Reading an acidic face: a nanobody design review for an SMI1/KNR4 family protein

Target, SMI1/KNR4 family protein from Alcanivorax (possibly one domain of it): MDDLIDLLRERHQGALVALELPDEDRLVEIEEQLLISLPGEYKEFLLTTGDIICGSLEPATVTDDYAHNFLPELAAQAWSQGMPRSLIPVCQAEEGVYAIGQDGQIVFWVPGEGVNEDEDWSSIWQWAREVWLES
Starting binder, a nanobody of 121 residues: EVQLVESGGGLVQAGGSLRLSCAASGRTSIIYRMGWFRQAPGKERTFVARISSRKGKTYYADSVKGRFTISRDNAKNTVYLQMNSLKPEDTAIYYCAAATPARSYDRYDYWGQGTQVTVSS

Backbone model:
Amino acid sequence: MDDLIDLLRERHQGALVALELPDEDRLVEIEEQLLISLPGEYKEFLLTTGDIICGSLEPATVTDDYAHNFLPELAAQAWSQGMPRSLIPVCQAEEGVYAIGQDGQIVFWVPGEGVNEDEDWSSIWQWAREVWLES
Amino acid sequence: EVQLVESGGGLVQAGGSLRLSCAASGRTSIIYRMGWFRQAPGKERTFVARISSRKGKTYYADSVKGRFTISRDNAKNTVYLQMNSLKPEDTAIYYCAAATPARSYDRYDYWGQGTQVTVSS
């Protein structure tokens, strides 16, 4: 989604500490920590947008092990709170977690409530356009 | 920003009906849920009904189930609350509310000014 990536980069908030893009070897390391494969669209998302800071939402990072939004840490927290292991976090929000399923669908999961039936997206790119870019 | 404006409140006798409307304007594309809440004097605001913006799924508080119906008109960005078989206990200020993405079912980000419903015995 060249149009979307251009819009995200236009809104990119320069950081005092720059984020880095992962490479494919890093994603393999992350999958080994998670013990589950990342869906192909999530890999593409991380490889192309993983250094972007936009809006109030901070998608999970895979290049900074100490970040508050480090993906294996978010996953451990969400899974320990009861999120199904088939869902992988994409972005922590105030009241729940945006997560990607094995089919690439994005859902919003809330501890104590489960998957929110009011919200889903067919792809991480739809989620980024409708939610992240507008955050 | 989203602005919500309620209308349709008033005085009605027990057993009667009213229809409330809530018109949304502004950045309505970010609204994922709309709901109705009510607050009686001296009490906390309580849930009445909600409807999801994308799927139209509805939910009701037990106290109004079977008597109230929430519906929407997406072309007008408007949500309605049809209130039938009204009881004096339904007397309250009724608030429309809207939630943006990433909210639990209880959390709403935008609220209207409220419209008074008074049910006389």

The part of the target considered here is strongly acidic. Its loops supply Glu94, Glu95, Asn116, Glu117, Asp118, Glu119, Asp120 and Trp121; its strands supply Tyr98, Phe108, Val110, Glu113 and Val115; and its helices add Glu130, Val131 and Glu134. A binder therefore meets a great deal of negative charge, broken by a few aromatic and aliphatic side chains. Structures and binding verdicts alike were computed, not measured in any experiment. The starting nanobody had no placement on the target that the modelling could trust, so its contacts could not be described. In each round, changes were made to the incumbent, the best design so far, and were kept only if the prediction improved.

Round 1. The change was Ala102→Thr, in the binder's CDR3, the long loop that often dominates a nanobody interface. With no reliable placement for the start, nothing could be said about what Ala102 touched. The modelled interaction got weaker, and the starting design remained the incumbent. Thr102 had no trustworthy placement either, so the contacts offer no explanation. Threonine is bulkier than alanine and adds a hydroxyl, but whether either feature mattered could not be seen.

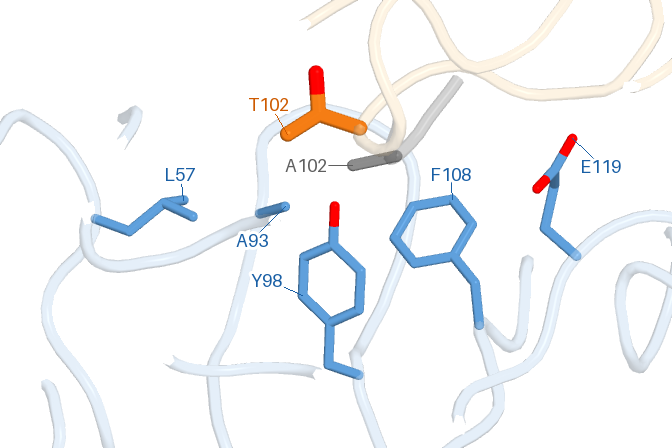
Close-up of Ala102→Thr, with the old side chain gray, the new one orange and target residues Leu57, Ala93, Tyr98, Phe108 and Glu119 blue. Here and below, any dashes link polar atoms that lie close in one sampled model; the text counts only contacts that most of the models share.

Round 2. Two changes were made together: Arg27→Phe in CDR1 and Tyr59→Phe in CDR2. The first swapped a positive charge for an aromatic ring; the second removed only a hydroxyl. The old contacts of both residues were still unknown. Again the modelled interaction weakened, and the start stayed in place. No dependable pose emerged for the pair, so the loss cannot be assigned to either change or traced to a contact.

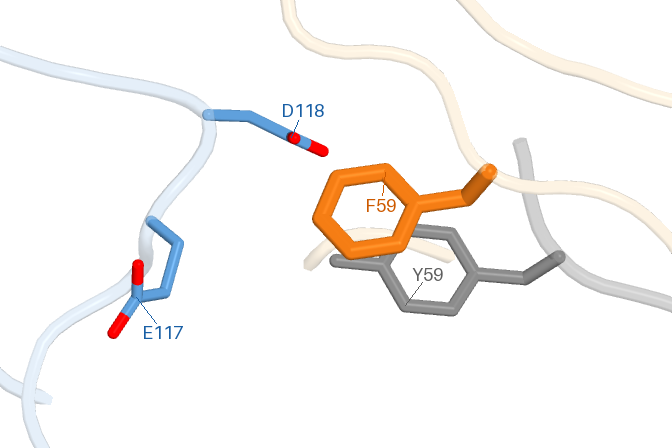
Close-up of Tyr59→Phe, with target residues Glu117 and Asp118.

Round 3. Lys57→Asn in CDR2 was paired with Ala102→Gly in CDR3. One gave up a positive charge for a neutral amide, and the other removed a methyl group; neither old residue had a contact that could be trusted. The modelled interaction became much stronger, and both changes were carried forward in a new incumbent. The design now had a confident placement. Asn57 hydrogen-bonded to the backbone of the target's Glu117 and to Asp118, while the backbone of Gly102 hydrogen-bonded to Tyr98 and Glu119. Glycine's small size may have helped the loop come close, but the two contributions were not separated.

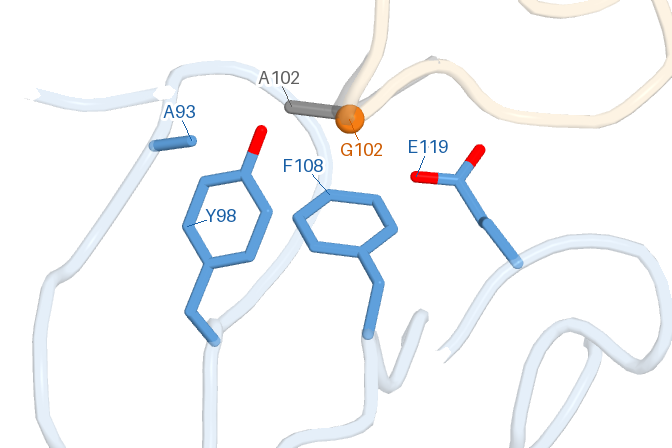
Close-up of Ala102→Gly, with target residues Ala93, Tyr98, Phe108 and Glu119.

Round 4. The changes were Tyr32→Met in CDR1 and Ser104→Asn in CDR3. In the incumbent, Tyr32 lay against the target's Glu119 and Trp121 and hydrogen-bonded to Glu130. Ser104 held Glu95 through both its backbone and its side chain. The modelled interaction got weaker, so the incumbent was unchanged. Met32 kept only the contact with Glu119, and Asn104 only the backbone bond to Glu95. Elsewhere, the binder's Lys55 lost its packing against Asp118, and Tyr105 its backbone bond to Glu113. Methionine cannot replace tyrosine's hydroxyl or ring, a plausible part of the loss, though the pair was tested as one.

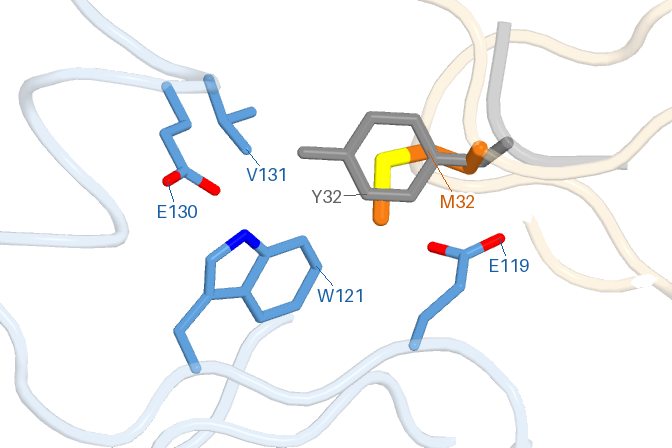
Close-up of Tyr32→Met, with target residues Glu119, Trp121, Glu130 and Val131.

Round 5. Ser53→Thr in CDR2 was combined with Asp106→Gly in CDR3. Ser53 had no steady contact with the target, whereas the negative charge of Asp106 sat near that of the target's Glu113. The modelled interaction got stronger, and both changes joined the incumbent. Neither Thr53 nor Gly106 made a steady contact of its own. Relief of the repulsion between two acids is the likeliest reason, although a contribution from Thr53 cannot be excluded.

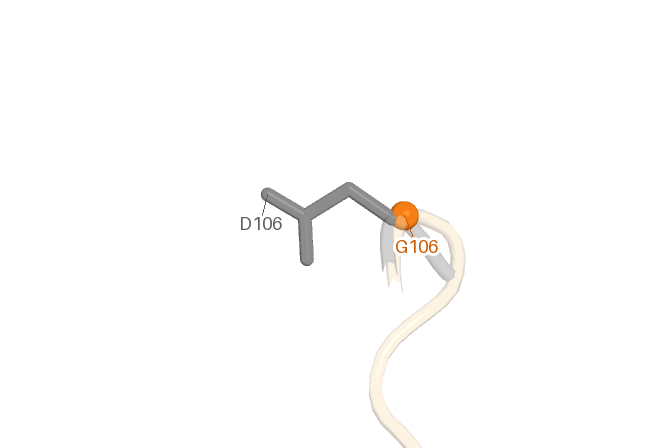
Close-up of Asp106→Gly, where no target residue is close enough to be drawn.

Round 6. Here Arg27→Gly, in CDR1, was tested alone. Arg27 formed a salt bridge with Glu134 on a target helix. The modelled interaction became much weaker, and Arg27 was retained. The variant no longer had a reliable placement. Glycine has no side chain with which to answer the glutamate's charge, so the lost salt bridge probably mattered.

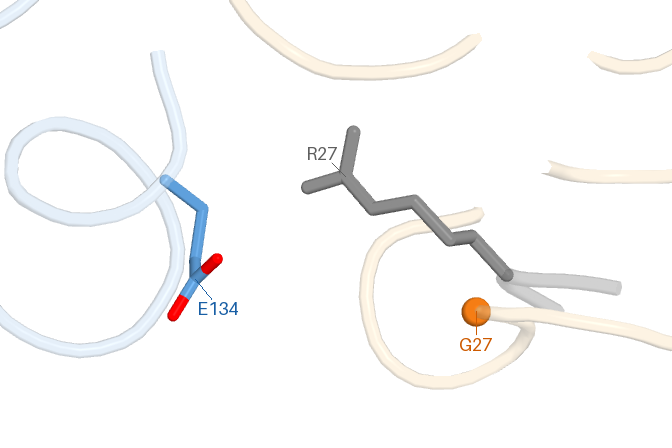
Close-up of Arg27→Gly, with target residue Glu134.

Round 7. Tyr32→Ile in CDR1 came with Asn57→Leu in CDR2. Tyr32 packed on Glu119 and Trp121 and hydrogen-bonded to Trp121 and Glu130; Asn57 hydrogen-bonded to the backbone of Glu117 and to Asp118. Together the changes left the modelled interaction much weaker, and the incumbent stood. Ile32 touched only Glu119, and Leu57 merely packed on Glu117. The binder's Arg33 gained a salt bridge with Asp118, while Lys55 lost its packing there. Two polar side chains had become greasy ones in acidic surroundings, which probably cost more than the new salt bridge returned.

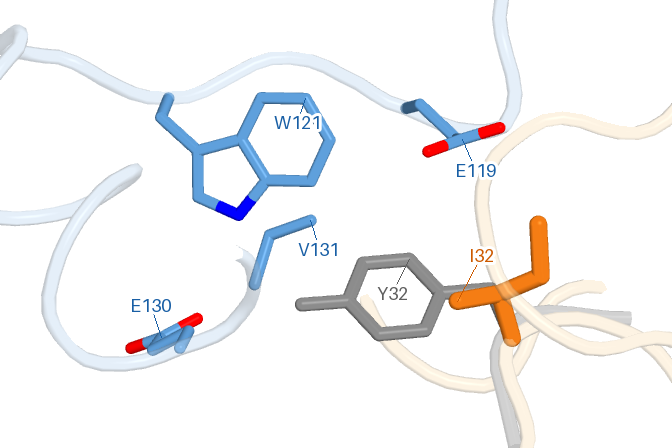
Close-up of Tyr32→Ile, with target residues Glu119, Trp121, Glu130 and Val131.

Round 8. The pair was Tyr32→Phe in CDR1 and Gly102→Ala in CDR3. Tyr32 had the same packing and hydrogen bonds as in the previous round, and the backbone of Gly102 bonded to Tyr98 and Glu119. The modelled interaction got much weaker, and neither change was kept. Phe32 still packed on Glu119 and Trp121 but made no hydrogen bonds. Ala102 packed on Tyr98 and Phe108 and kept its backbone bond to Glu119, losing the one to Tyr98. Arg33 gained salt bridges with Asp118 and Glu119, and Lys55 packed on Asp120, but Arg107 lost its salt bridge with Glu94. The missing hydroxyl and the added methyl are both plausible causes, and this round could not tell them apart.

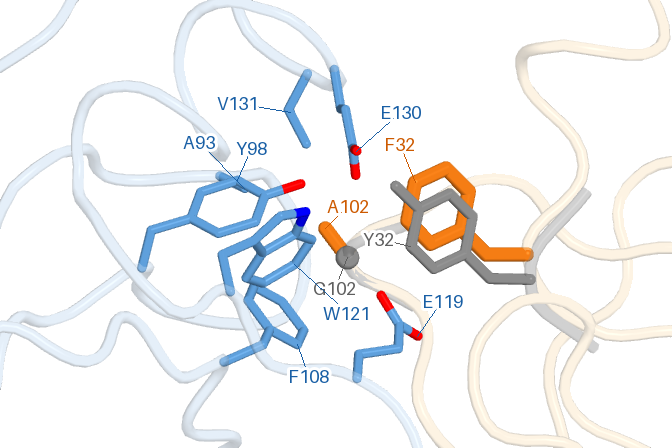
Close-up of Gly102→Ala and Tyr32→Phe, with target residues Ala93, Tyr98, Phe108, Glu119, Trp121, Glu130 and Val131.

Round 9. Lys55→Tyr in CDR2 was made with Pro101→Tyr in CDR3. Lys55 packed on Asp118 and formed a salt bridge with Asp120, while Pro101 rested on Val131. The modelled interaction was much weaker with both tyrosines, and the incumbent held. No dependable placement remained. Losing lysine's charge beside aspartates is one likely contributor; the larger side chain at position 101 may be another.

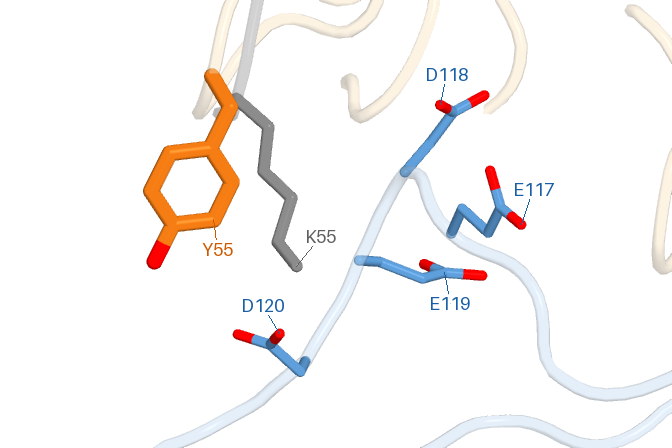
Close-up of Lys55→Tyr, with the variant laid onto the earlier design's pose and target residues Glu117, Asp118, Glu119 and Asp120.

Round 10. A single change, Ser52→Ala in CDR2, removed a hydroxyl. Ser52 packed against the target's Asp118 without a recorded hydrogen bond to it. The modelled interaction got stronger, and Ala52 entered the incumbent. It kept the packing on Asp118, and the binder's Pro101 now also packed on Trp121. Perhaps the serine hydroxyl had been crowded in without a target partner, but the contacts explain the gain only in part.

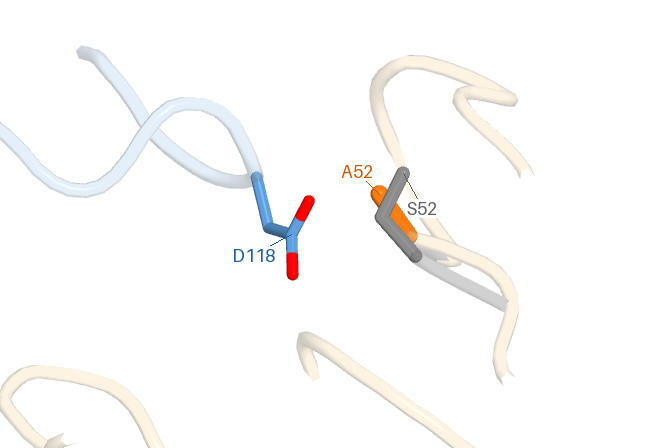
Close-up of Ser52→Ala, with target residue Asp118.

Round 11. Tyr32→Lys in CDR1 was joined by Arg50→His in CDR2. Tyr32 hydrogen-bonded to Trp121 and Glu130 and packed on Trp121; Arg50 formed a salt bridge with Asp118. The modelled interaction fell off sharply, becoming much weaker, and the incumbent was kept. Lys32 did form a salt bridge with Glu130, and His50 a hydrogen bond to Asp118. However, Lys55 lost its packing on Glu119, and Pro101 its packing on Trp121. A new charge pair at position 32 evidently did not make up for the combined losses, among them tyrosine's aromatic contact.

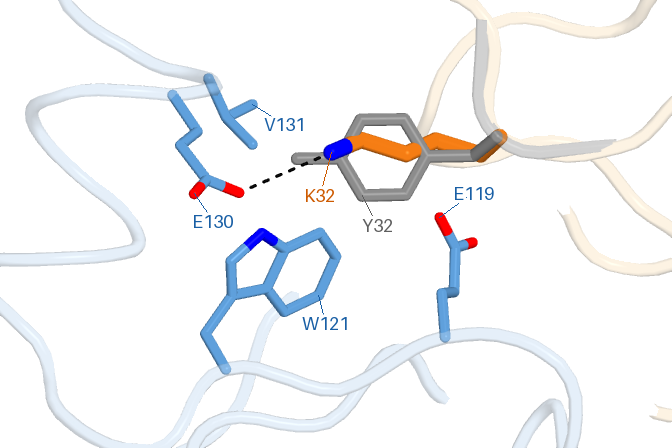
Close-up of Tyr32→Lys, with target residues Glu119, Trp121, Glu130 and Val131.

Round 12. The changes were Arg54→Lys in CDR2 and Ser104→Ala in CDR3. Arg54 formed a salt bridge with Glu130, and Ser104 bonded to Glu95 through backbone and side chain. The modelled interaction stayed about as strong as before, so the incumbent was not replaced. Lys54 had no steady contact, and Ala104 kept just the backbone bond. The lost side-chain contacts may matter little, or small effects may have cancelled.

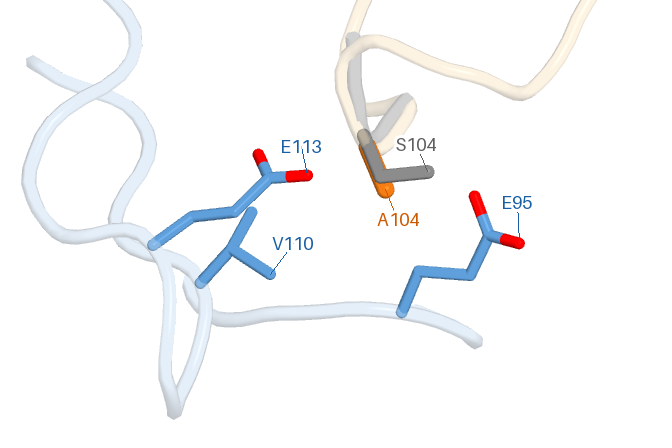
Close-up of Ser104→Ala, with target residues Glu95, Val110 and Glu113.

Round 13. Ser104→Ala was tried again, this time with Tyr59→Lys in CDR2. Tyr59 hydrogen-bonded to Glu117, and Ser104 held Glu95 as before. The modelled interaction was essentially unchanged, and neither change was adopted. Lys59 found no steady partner despite its positive charge, while Ala104 again kept the backbone bond. That bond may be the more important part of position 104's contact.

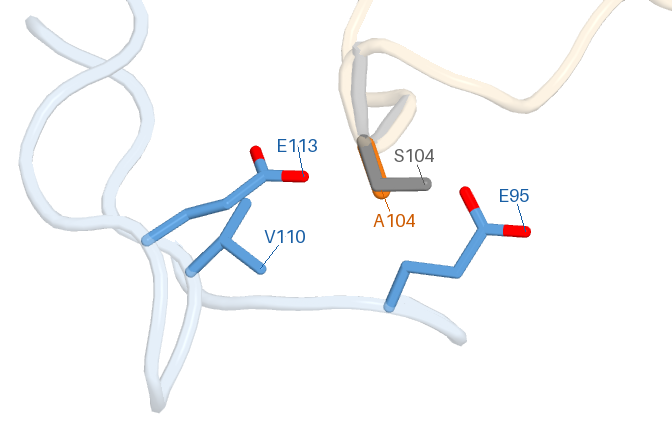
Close-up of Ser104→Ala, made alongside Tyr59→Lys, with target residues Glu95, Val110 and Glu113.

Round 14. Gly102→Tyr, in CDR3, was made alone. The backbone of Gly102 hydrogen-bonded to Tyr98 and Glu119. The modelled interaction became much weaker, leaving glycine in the incumbent. No trustworthy placement survived. Tyrosine's bulk probably does not fit where glycine lets the loop lie close to the target.

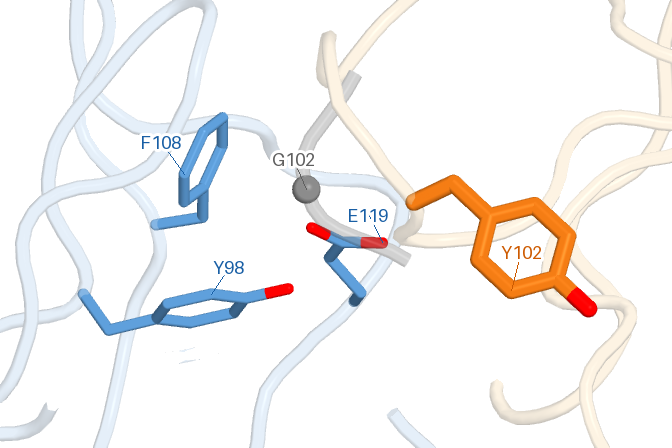
Close-up of Gly102→Tyr, with the variant laid onto the earlier design's pose and target residues Tyr98, Phe108 and Glu119.

Round 15. Arg27→Asp, in CDR1, was another single change. Arg27 formed a salt bridge with Glu134 and a side-chain hydrogen bond to that residue's backbone. The modelled interaction got much weaker, and arginine stayed. The variant had no reliable pose. Aspartate would set a negative charge facing a glutamate, so repulsion likely replaced attraction.

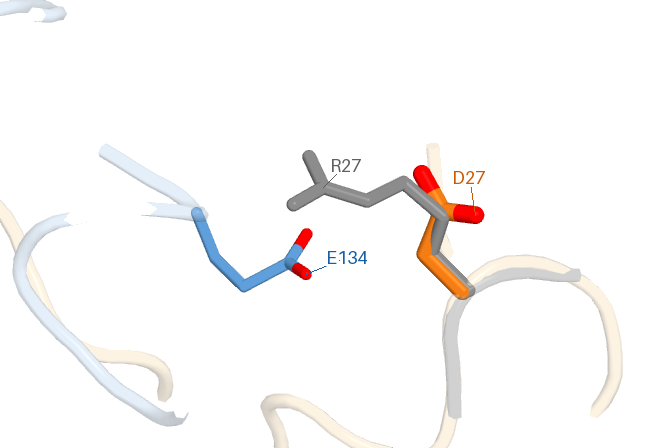
Close-up of Arg27→Asp, with the variant laid onto the earlier design's pose and target residue Glu134.

Round 16. Tyr32→Trp in CDR1 was paired with Arg107→Tyr in CDR3. Tyr32 hydrogen-bonded to Trp121 and Glu130 and packed on Trp121; Arg107 formed salt bridges with Glu94 and Glu95 and packed on Glu95. The modelled interaction got weaker, and the incumbent survived. Trp32 packed on Glu119, Trp121 and Glu130 but made no hydrogen bonds, and Tyr107 only packed on Glu95. Arg103 gained a salt bridge with Glu94, while Arg54 lost its own with Glu130. Loss of positive charge at position 107 is a reasonable suspect, but the pair leaves the question open.

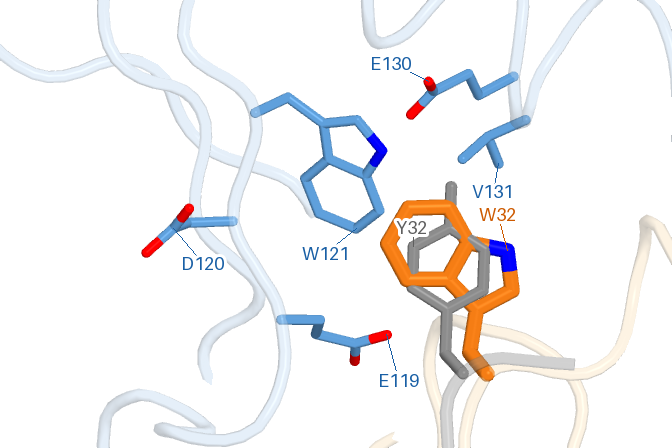
Close-up of Tyr32→Trp, with target residues Glu119, Asp120, Trp121, Glu130 and Val131.

The best design overall was the incumbent from round 10, which carries Ala52, Thr53, Asn57, Gly102 and Gly106. Its predicted interaction is much stronger than the start's, and its modelled placement is confident.

Best design: EVQLVESGGGLVQAGGSLRLSCAASGRTSIIYRMGWFRQAPGKERTFVARIATRKGNTYYADSVKGRFTISRDNAKNTVYLQMNSLKPEDTAIYYCAAATPGRSYGRYDYWGQGTQVTVSS

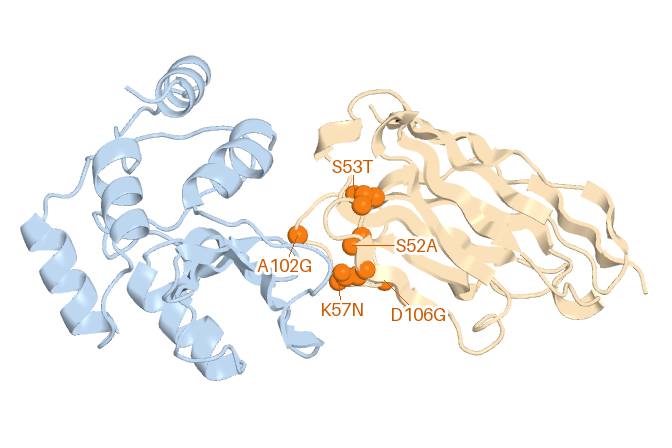
The whole final complex, with the target pale blue, the binder pale orange and the side chains that differ from the start shown as orange spheres.

What this target wants, according to the predictions, is positive charge placed precisely, with a close-fitting CDR3. The clearest case is position 27, where arginine meets Glu134 and both glycine and aspartate, each tested alone, were much worse. Arg50, Lys55 and Arg107 also face acids, and replacing them coincided with weaker predictions, though always alongside another change. Charge alone is not enough: Lys32 gained a salt bridge in a losing pair, and Lys59 found no partner.

Position 102 favors glycine, whose backbone reaches Tyr98 and Glu119. Tyrosine alone was much worse, and alanine was much worse in a pair. Position 32 favors tyrosine, which combines a ring against Trp121 with hydrogen bonds to Trp121 and Glu130. Methionine, isoleucine, phenylalanine, lysine and tryptophan all fell short there, each in a pair. Asn57 suits the polar surface near Glu117, but its own share of the gain is unproven. Alanine is favored at position 52, the only single change that improved the prediction.

Positions 54, 59 and 104 look more forgiving, since lysine at the first two and alanine at the third left the prediction level in pairs. The things to avoid are acidic side chains near Glu113 or Glu134, bulk at position 102, and greasy replacements for polar residues facing the acidic loops.